Student: How does a nanobody grip exposed strands where greasy side chains lie among charged ones? The target is a Clostridium glycosyltransferase family 2 protein, possibly just one domain.

Target sequence: LYMEKLVSIAIVNWNGEKYLYKCIKSLLNQNYKNIEIIVIDNDSTDNSVKIIEENFLDSIKLFRNKNTGYAD

Starting nanobody: QVQLQESGGGLVQAGGSLRLSCAASGRTDSIDVVAWFRQTPGKEREFVAAIFWSDGSPLYADSVKGRLTISRGNAKNTVSLQMNVLKPDDTAVYYCAAVTYVNGRDDSYWGQGTQVTVSS

Predicted complex (target, then binder):
Amino acid sequence: LYMEKLVSIAIVNWNGEKYLYKCIKSLLNQNYKNIEIIVIDNDSTDNSVKIIEENFLDSIKLFRNKNTGYAD
Amino acid sequence: QVQLQESGGGLVQAGGSLRLSCAASGRTDSIDVVAWFRQTPGKEREFVAAIFWSDGSPLYADSVKGRLTISRGNAKNTVSLQMNVLKPDDTAVYYCAAVTYVNGRDDSYWGQGTQVTVSS
């Protein structure tokens, strides 16, 4: 008896532009499709946010963690 | 726009419990996910737990699994974080955050934070 159970996944990202596309793409392409993905972007300065916005915005939920307090 | 207000922080002894609450107001019908983050001085704000608005599915950071429970609150547009078996390492400012999805865009909103202090 196989699962219809929803699997929720969090990805923490900081300046991971080299890996982020492949990571998200592989999660979305796996055989188990009942998944929810959040990405937590820790104020990246690379193309991370652009990659998500151009390719995955309909597929994942993006938290933009910009106001960390330690950066001031 | 969405406004978030945290409450329930305070001072508690190690091994104790606290329940934090996050009340959302404004354009709350577009909320997709509500999450809790925490921050200690000199460190980055770190993810603690999230709840997906549509079905109430929870998601936890590994560091808190088994001790904290996120749920929708009894009051309309509220989220609770039940924190049990608290440790001094749980001392932080806890922030509520929400992601909304409107017209193909995600927007993030943050509360002002509530202090949790766990004494040994």

Tutor: It has to cover the target's hydrophobic Ile38, Ile40 and Phe63 while accommodating Glu36 and Lys61. Initially, binder Val33, Ala35, Phe37, Ala97 and Val99 surround target Phe63, while binder Phe47, Phe52 and Leu59 meet target Ile38. Every structure and outcome here is computed, so a prediction, not an experiment, settles each comparison. Numbering is sequential along each chain rather than by an antibody scheme, and changes are always to the binder.

Student: What do p.Tyr101Arg and p.Ser108Gly do in CDR3?

Tutor: The variant scores below the starting design, our incumbent. Tyr101 originally hydrogen-bonds to target Asp58, and Ser108 to the backbone of target Arg64. Arginine could in principle pair with aspartate, while glycine has no hydroxyl to offer, but the variant cannot be placed reliably, so its contacts are unknown.

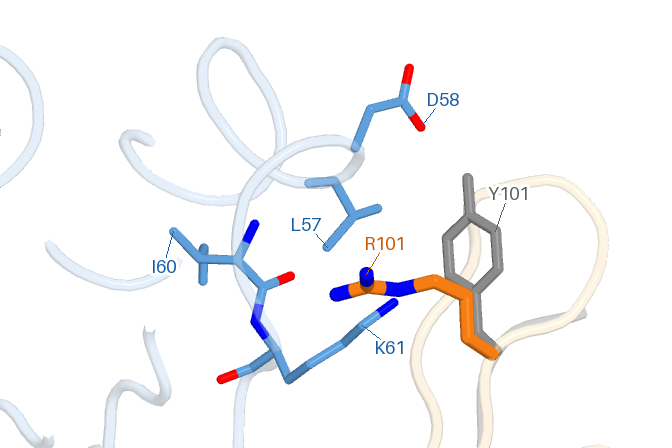
The p.Tyr101Arg change is overlaid on the incumbent's pose near target Asp58 and Lys61, with the old side chain gray, the new one orange and target residues blue. Here and below, any dashes link polar atoms that lie close in one sampled model; the discussion ignores those that don't recur across predictions.

Student: And p.Phe52Asn in CDR2 with p.Ser108Tyr?

Tutor: This pair is predicted to bind worse. Phe52 lies against target Ser8, Glu36 and Ile38, a surface that small, polar asparagine probably covers poorly. Tyrosine may also be too long to keep serine's backbone bond. No dependable complex emerges to test either idea.

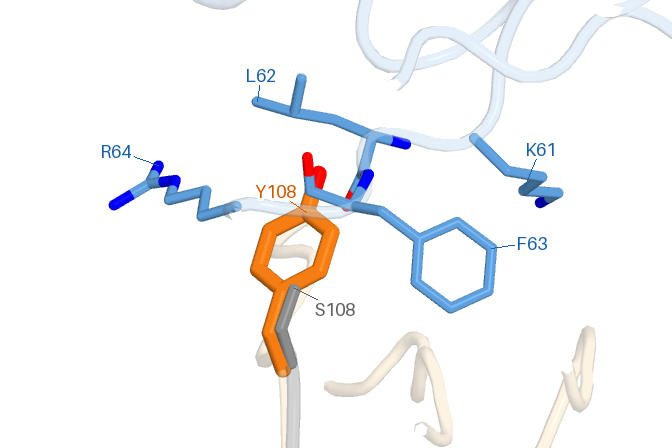
The p.Ser108Tyr change is superimposed on the incumbent's pose beside target Phe63 and Arg64.

Student: What about p.Asp32Trp in CDR1 with p.Tyr101Val?

Tutor: The modelled interaction gets weaker. These changes remove the carboxylate that forms a salt bridge with target Lys61 and the side chain that bonds to target Asp58. Hydrophobic replacements plausibly suit those charged partners less well, although the new arrangement is uncertain.

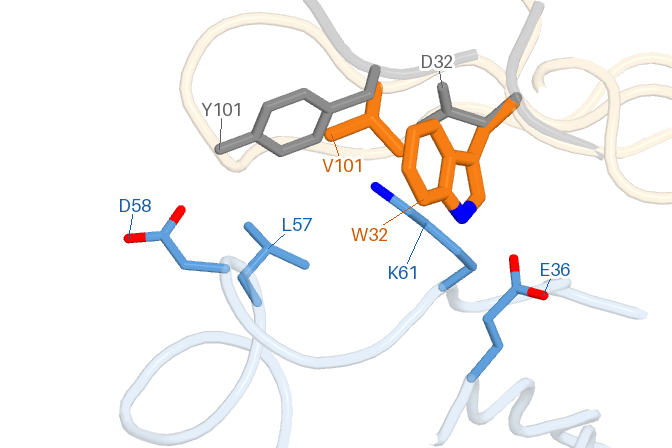
The p.Asp32Trp and p.Tyr101Val changes are overlaid on the incumbent's pose near target Asp58 and Lys61.

Student: How do p.Leu59Ile in CDR2 and p.Ala97Phe in CDR3 fare?

Tutor: They come out behind in the prediction. Leu59 rests on target Ser8, Ile9, Ala10 and Ile38, and Ala97 touches target Phe63. Isoleucine branches nearer the backbone, and phenylalanine may crowd a space that fits a methyl group. Without a trustworthy placement, both explanations remain guesses.

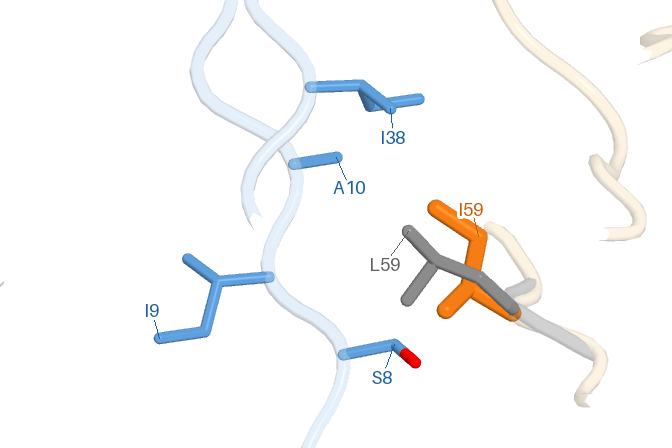
The p.Leu59Ile change is set on the incumbent's pose beside target Ser8, Ile9, Ala10 and Ile38.

Student: Suppose CDR3 takes p.Ala97Lys and p.Asp106Trp?

Tutor: That is predicted to impair binding. Asp106 touches target Leu57 and hydrogen-bonds to the backbone of target Leu62. Tryptophan lacks its carboxylate, and lysine could bring a charge against target Phe63. Where either new side chain settles is unresolved.

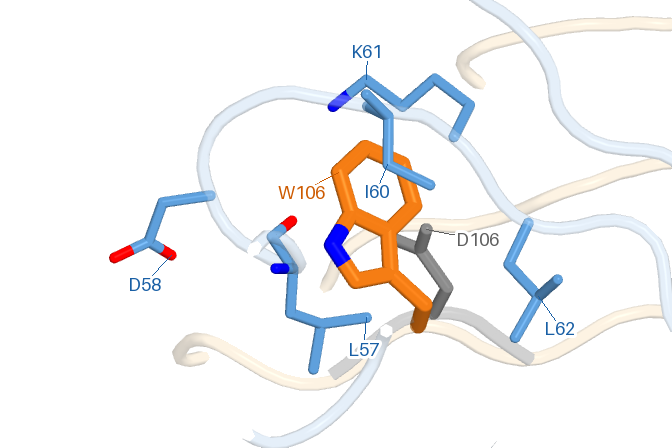
The p.Asp106Trp change is overlaid on the incumbent's pose near target Leu57, Lys61 and Leu62.

Student: And p.Ala97Pro with p.Asp106Phe, at the same positions?

Tutor: This variant also scores below the incumbent, with no clear binding geometry. Phenylalanine's ring cannot reproduce the hydrogen bond to target Leu62, and proline may distort the binder's backbone beside target Phe63.

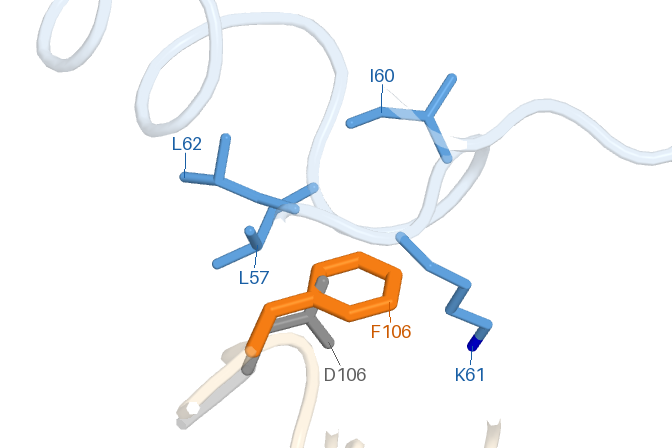
The p.Asp106Phe change is superimposed on the incumbent's pose near target Leu57 and Leu62.

Student: What follows from p.Ala35Leu in CDR1 with p.Leu59Pro?

Tutor: The modelled interaction gets much stronger, and this becomes the incumbent. Ala35 reaches only target Phe63, whereas Leu35 also reaches Ile38 and Ile40. Pro59 gives up target Ile38 but stays against Ser8, Ile9 and Ala10. Elsewhere, binder Phe47 gains target Ala10 and Val12, and binder Asp55 no longer sits near the like charge of target Glu36. Fuller hydrophobic coverage probably helps, though neither change can be credited alone.

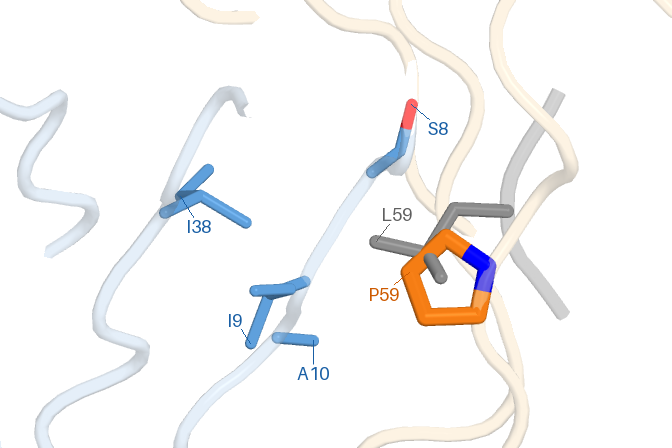
The p.Leu59Pro change appears with target Ser8, Ile9, Ala10 and Ile38.

Student: How about p.Asp55Ser in CDR2 with p.Val99Leu in CDR3?

Tutor: The variant is predicted to bind better, so both are carried forward. Asp55 only grazes target Leu6, while Ser55 hydrogen-bonds to target Glu36, replacing a bond from binder Ser54. Leu99 keeps valine's contact with target Phe63, although binder Leu35 loses target Ile40. A neutral hydroxyl plausibly suits the acidic neighbour, and leucine may fit the ring more snugly.

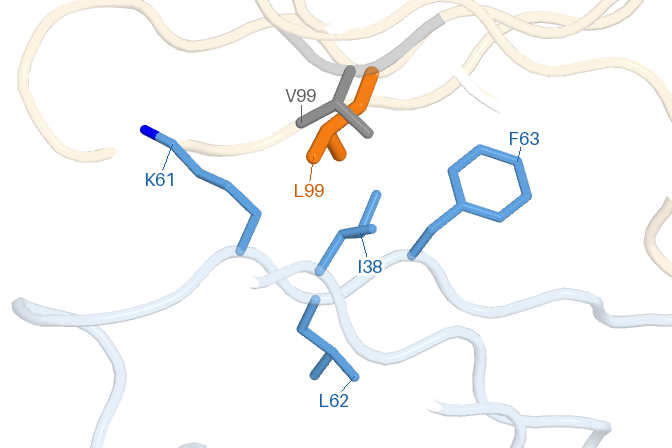
The p.Val99Leu change is shown among target Ile38, Lys61, Leu62 and Phe63.

Student: What happens with p.Ser55Gly and p.Pro59His?

Tutor: They score below the incumbent. Glycine drops the bond to target Glu36, though binder Ser54 resumes its own. His59 bonds to the backbone of target Ser8 and still touches Ile9 and Ala10. However, binder Phe47 loses target Ala10 and binder Phe52 loses target Ile37, so looser aromatic packing may outweigh the gains.

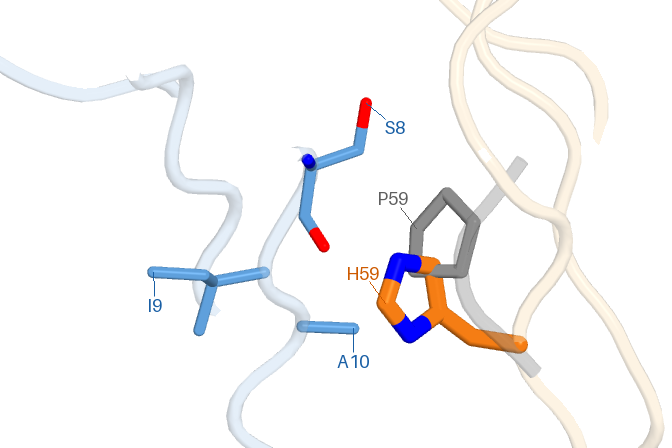
The p.Pro59His change is drawn beside target Ser8, Ile9 and Ala10.

Student: And p.Leu35Phe with p.Leu99Trp?

Tutor: Together they are predicted to impair binding. Both rings keep the leucines' contact with target Phe63. Phe35 adds target Ile38 and Ile40, and Trp99 adds target Lys61 and a bond to the Leu62 backbone. Yet binder Pro59 slips off target Ser8 and Ile9, suggesting that bulk in one place lifts the binder in another.

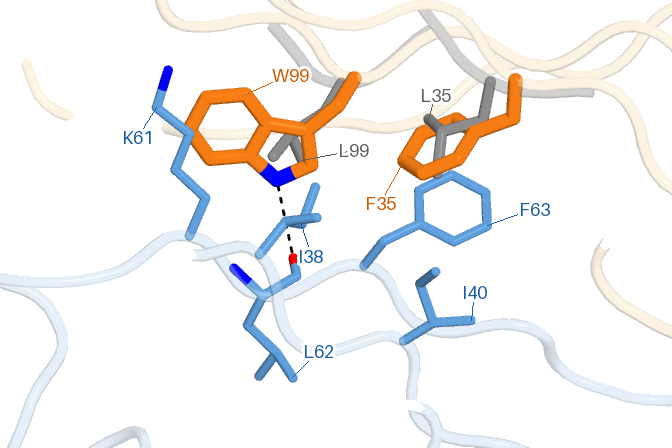
The p.Leu35Phe and p.Leu99Trp changes appear with target Ile38, Ile40, Lys61 and Phe63.

Student: What do p.Asp32Ser and p.Phe52Leu give?

Tutor: A much weaker modelled interaction. Serine cannot keep Asp32's salt bridge to target Lys61, and leucine offers less surface than the ring spanning target Ser8, Glu36, Ile37 and Ile38. Either loss could matter, but the variant's position is too uncertain to read contacts from.

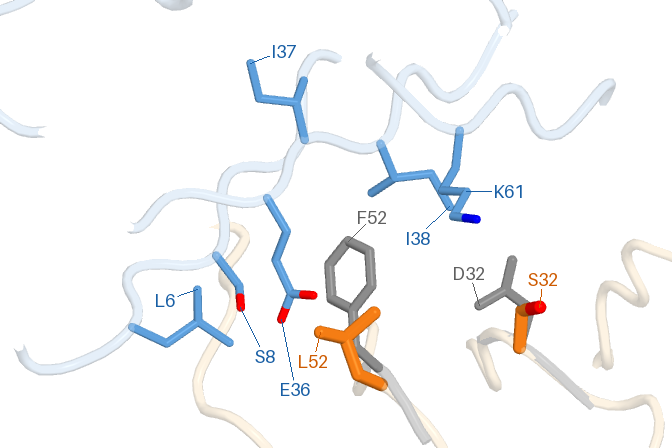
The p.Asp32Ser and p.Phe52Leu changes are overlaid on the incumbent's pose near target Glu36, Ile38 and Lys61.

Student: What if p.Phe52Leu comes with p.Val33Leu in CDR1 instead?

Tutor: That variant falls far behind the incumbent in the prediction. Leu33 touches target Ile38, just as valine does. Leu52 meets target Glu36 and Lys61 but abandons Ser8, Ile37 and Ile38. Binder Ser55 loses its hydrogen bond and Pro59 part of its footing, so the ring may help seat CDR2.

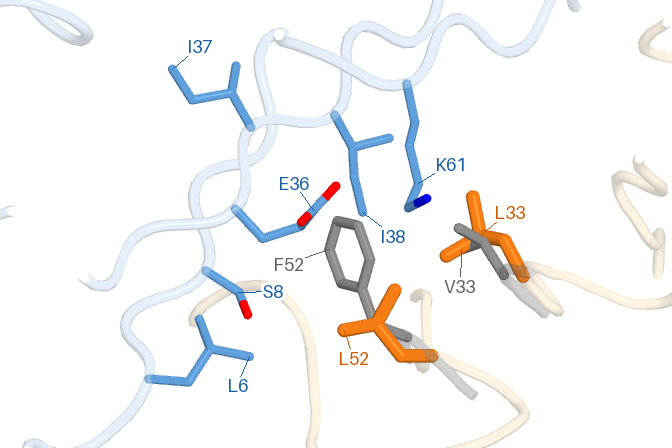
The p.Val33Leu and p.Phe52Leu changes are shown with target Ser8, Glu36, Ile38 and Lys61.

Student: How do p.Ser57Gly and p.Pro58Ile in CDR2 turn out?

Tutor: They are predicted to improve binding and join the incumbent. Ser57's hydrogen bonds to target Leu6 and Ser8 disappear, leaving Gly57 just brushing target Ser8 and Glu36. Ile58 skims target Ser8, where proline has no lasting contact. Meanwhile, binder Val33 and Phe52 both gain target Lys61. The local contacts don't explain the result; perhaps the altered backbone lets other residues settle closer.

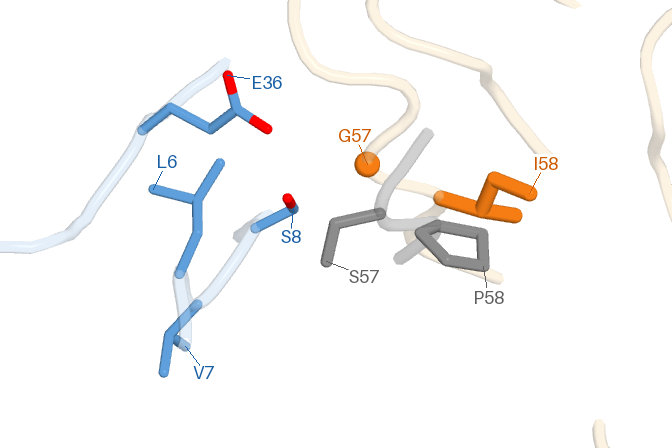
The p.Ser57Gly and p.Pro58Ile changes are drawn near target Leu6, Ser8 and Glu36.

Student: And p.Gly57Ser with p.Thr100Val in CDR3?

Tutor: This scores far below the incumbent. The restored serine touches target Ser8 without recovering its hydrogen bonds, and neither residue at binder position 100 engages the target consistently. Target Lys61 gains a salt bridge with binder Asp106 but loses binder Val33 and Phe52. That exchange may be unfavorable, though it hardly explains so large a drop.

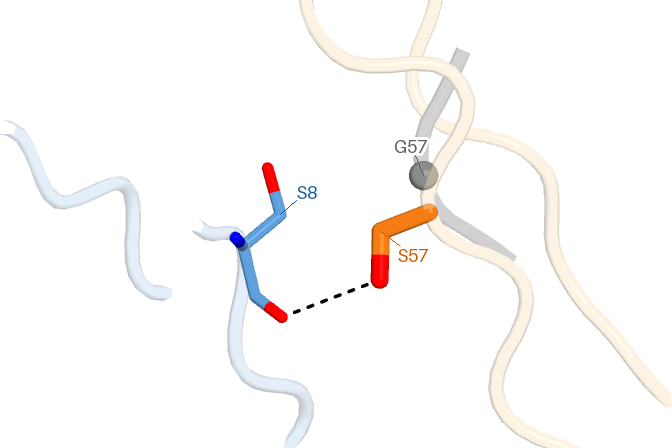
The p.Gly57Ser change appears beside target Ser8, with the incumbent overlaid on the variant's pose.

Student: What about p.Leu35Ile with p.Ala97Tyr?

Tutor: The variant is predicted to bind far worse. Both positions still touch target Phe63, but the binder's framework suffers: Trp110 loses target Phe63 and Asn65, and binder Glu44 loses its bond to target Asn67. Bulky tyrosine may displace the tryptophan, although isoleucine's shape could contribute.

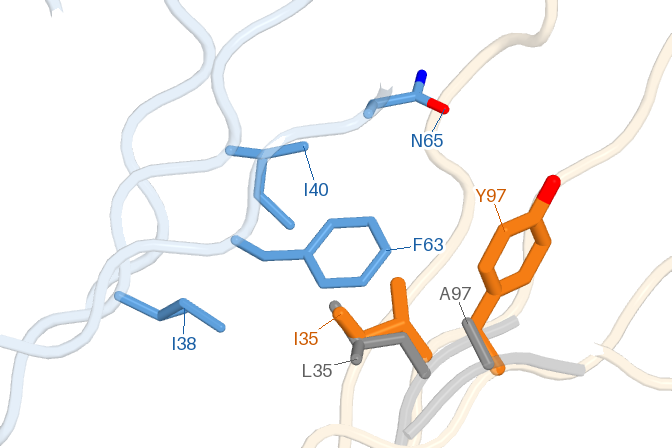
The p.Leu35Ile and p.Ala97Tyr changes are shown with target Ile40, Phe63 and Asn65.

Student: What comes of p.Phe52Arg with p.Ala97Asn?

Tutor: The modelled interaction gets far weaker, and the binder sits differently. Arg52 trades the ring's broad contact for a salt bridge with target Glu36, while approaching the positive charge of target Lys61. Asn97 bonds to target Asn65 in place of alanine's contact with target Phe63. These polar links apparently cannot repay the lost packing.

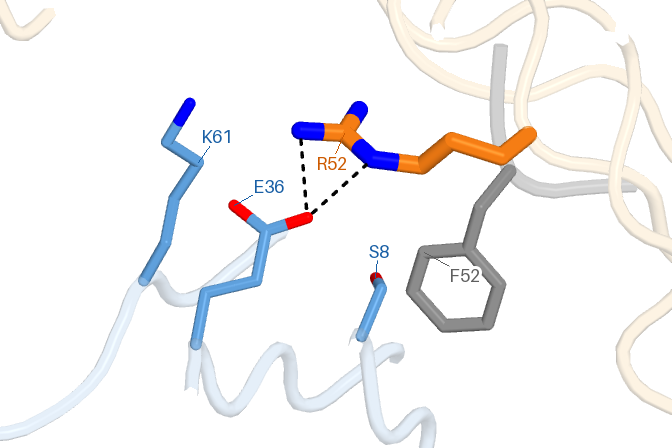
The p.Phe52Arg change appears near target Ser8, Glu36 and Lys61, with the incumbent overlaid on the variant's pose.

Student: And p.Phe52Leu paired with p.Leu99Gln?

Tutor: It comes out behind in the prediction. Leu52 retains target Glu36, Ile38 and Lys61 but misses Ser8 and Ile37. Gln99 keeps target Phe63 and bonds to the Leu62 backbone, yet binder positions 32, 33 and 99 stop resting against target Lys61. Thinner coverage is again a plausible cause.

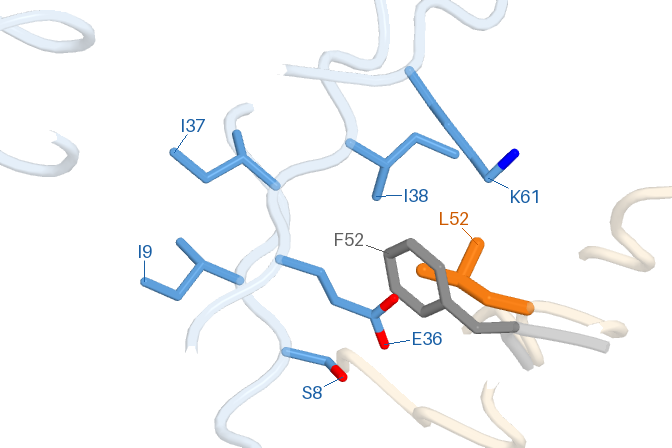
The p.Phe52Leu change is drawn with target Ser8, Glu36, Ile37, Ile38 and Lys61.

Student: How does p.Phe52Val with p.Pro59Trp compare?

Tutor: It scores far below the incumbent, and no reliable complex is predicted. Valine is probably too short to span target Ser8 and Lys61 as phenylalanine does, while tryptophan may overfill proline's seat on target Ser8, Ile9 and Ala10.

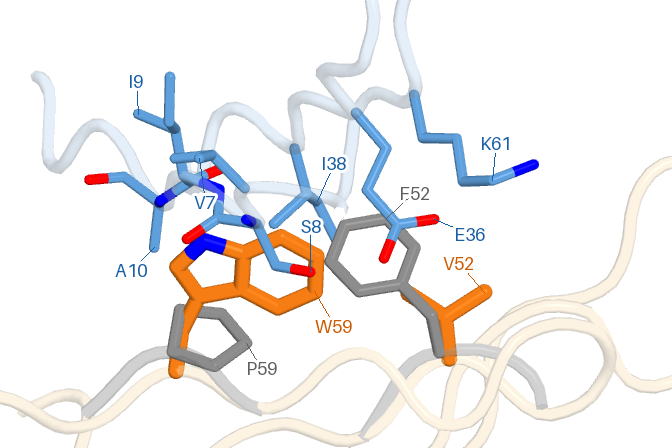
The p.Phe52Val and p.Pro59Trp changes are overlaid on the incumbent's pose near target Ser8, Ala10, Ile38 and Lys61.

Student: Which design is best overall?

Tutor: The one carrying p.Ala35Leu, p.Asp55Ser, p.Ser57Gly, p.Pro58Ile, p.Leu59Pro and p.Val99Leu. It is predicted to bind far better than the start, with a confidently modelled interface.

Final sequence: QVQLQESGGGLVQAGGSLRLSCAASGRTDSIDVVLWFRQTPGKEREFVAAIFWSSGGIPYADSVKGRLTISRGNAKNTVSLQMNVLKPDDTAVYYCAALTYVNGRDDSYWGQGTQVTVSS

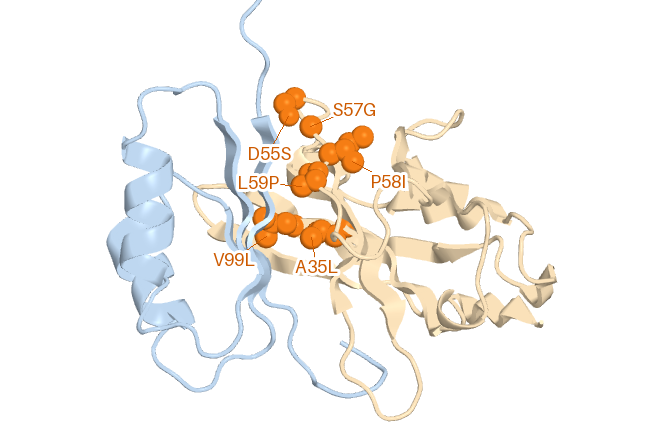
The whole final complex shows the target in pale blue and the binder in pale orange, with side chains that differ from the start as orange spheres.

Student: So what does this target want from a binder?

Tutor: The predictions favor a closely fitted hydrophobic face with polar partners at its edges. Binder Leu35, small Ala97 and Leu99 surround target Phe63 alongside framework Phe37 and Trp110. Binder Phe47 covers target Ala10, Val12 and Ile40, while aromatic Phe52 and compact Pro59 cover the strand surface around target Ser8. At the edges, binder Asp32 pairs with target Lys61, binder Ser55 with target Glu36, and binder Arg45 with target Asn65 and Asp72. Binder Gly57 and Ile58 are favored together despite little direct contact.

Because changes come in pairs, lessons about single positions are inferences. Still, the predictions disfavor every variant that replaces binder Phe52, Ala97 or Asp32, as well as large rings at positions 35 and 99 together. They also argue against gaining a hydrogen bond or salt bridge at the expense of the aromatic packing around it.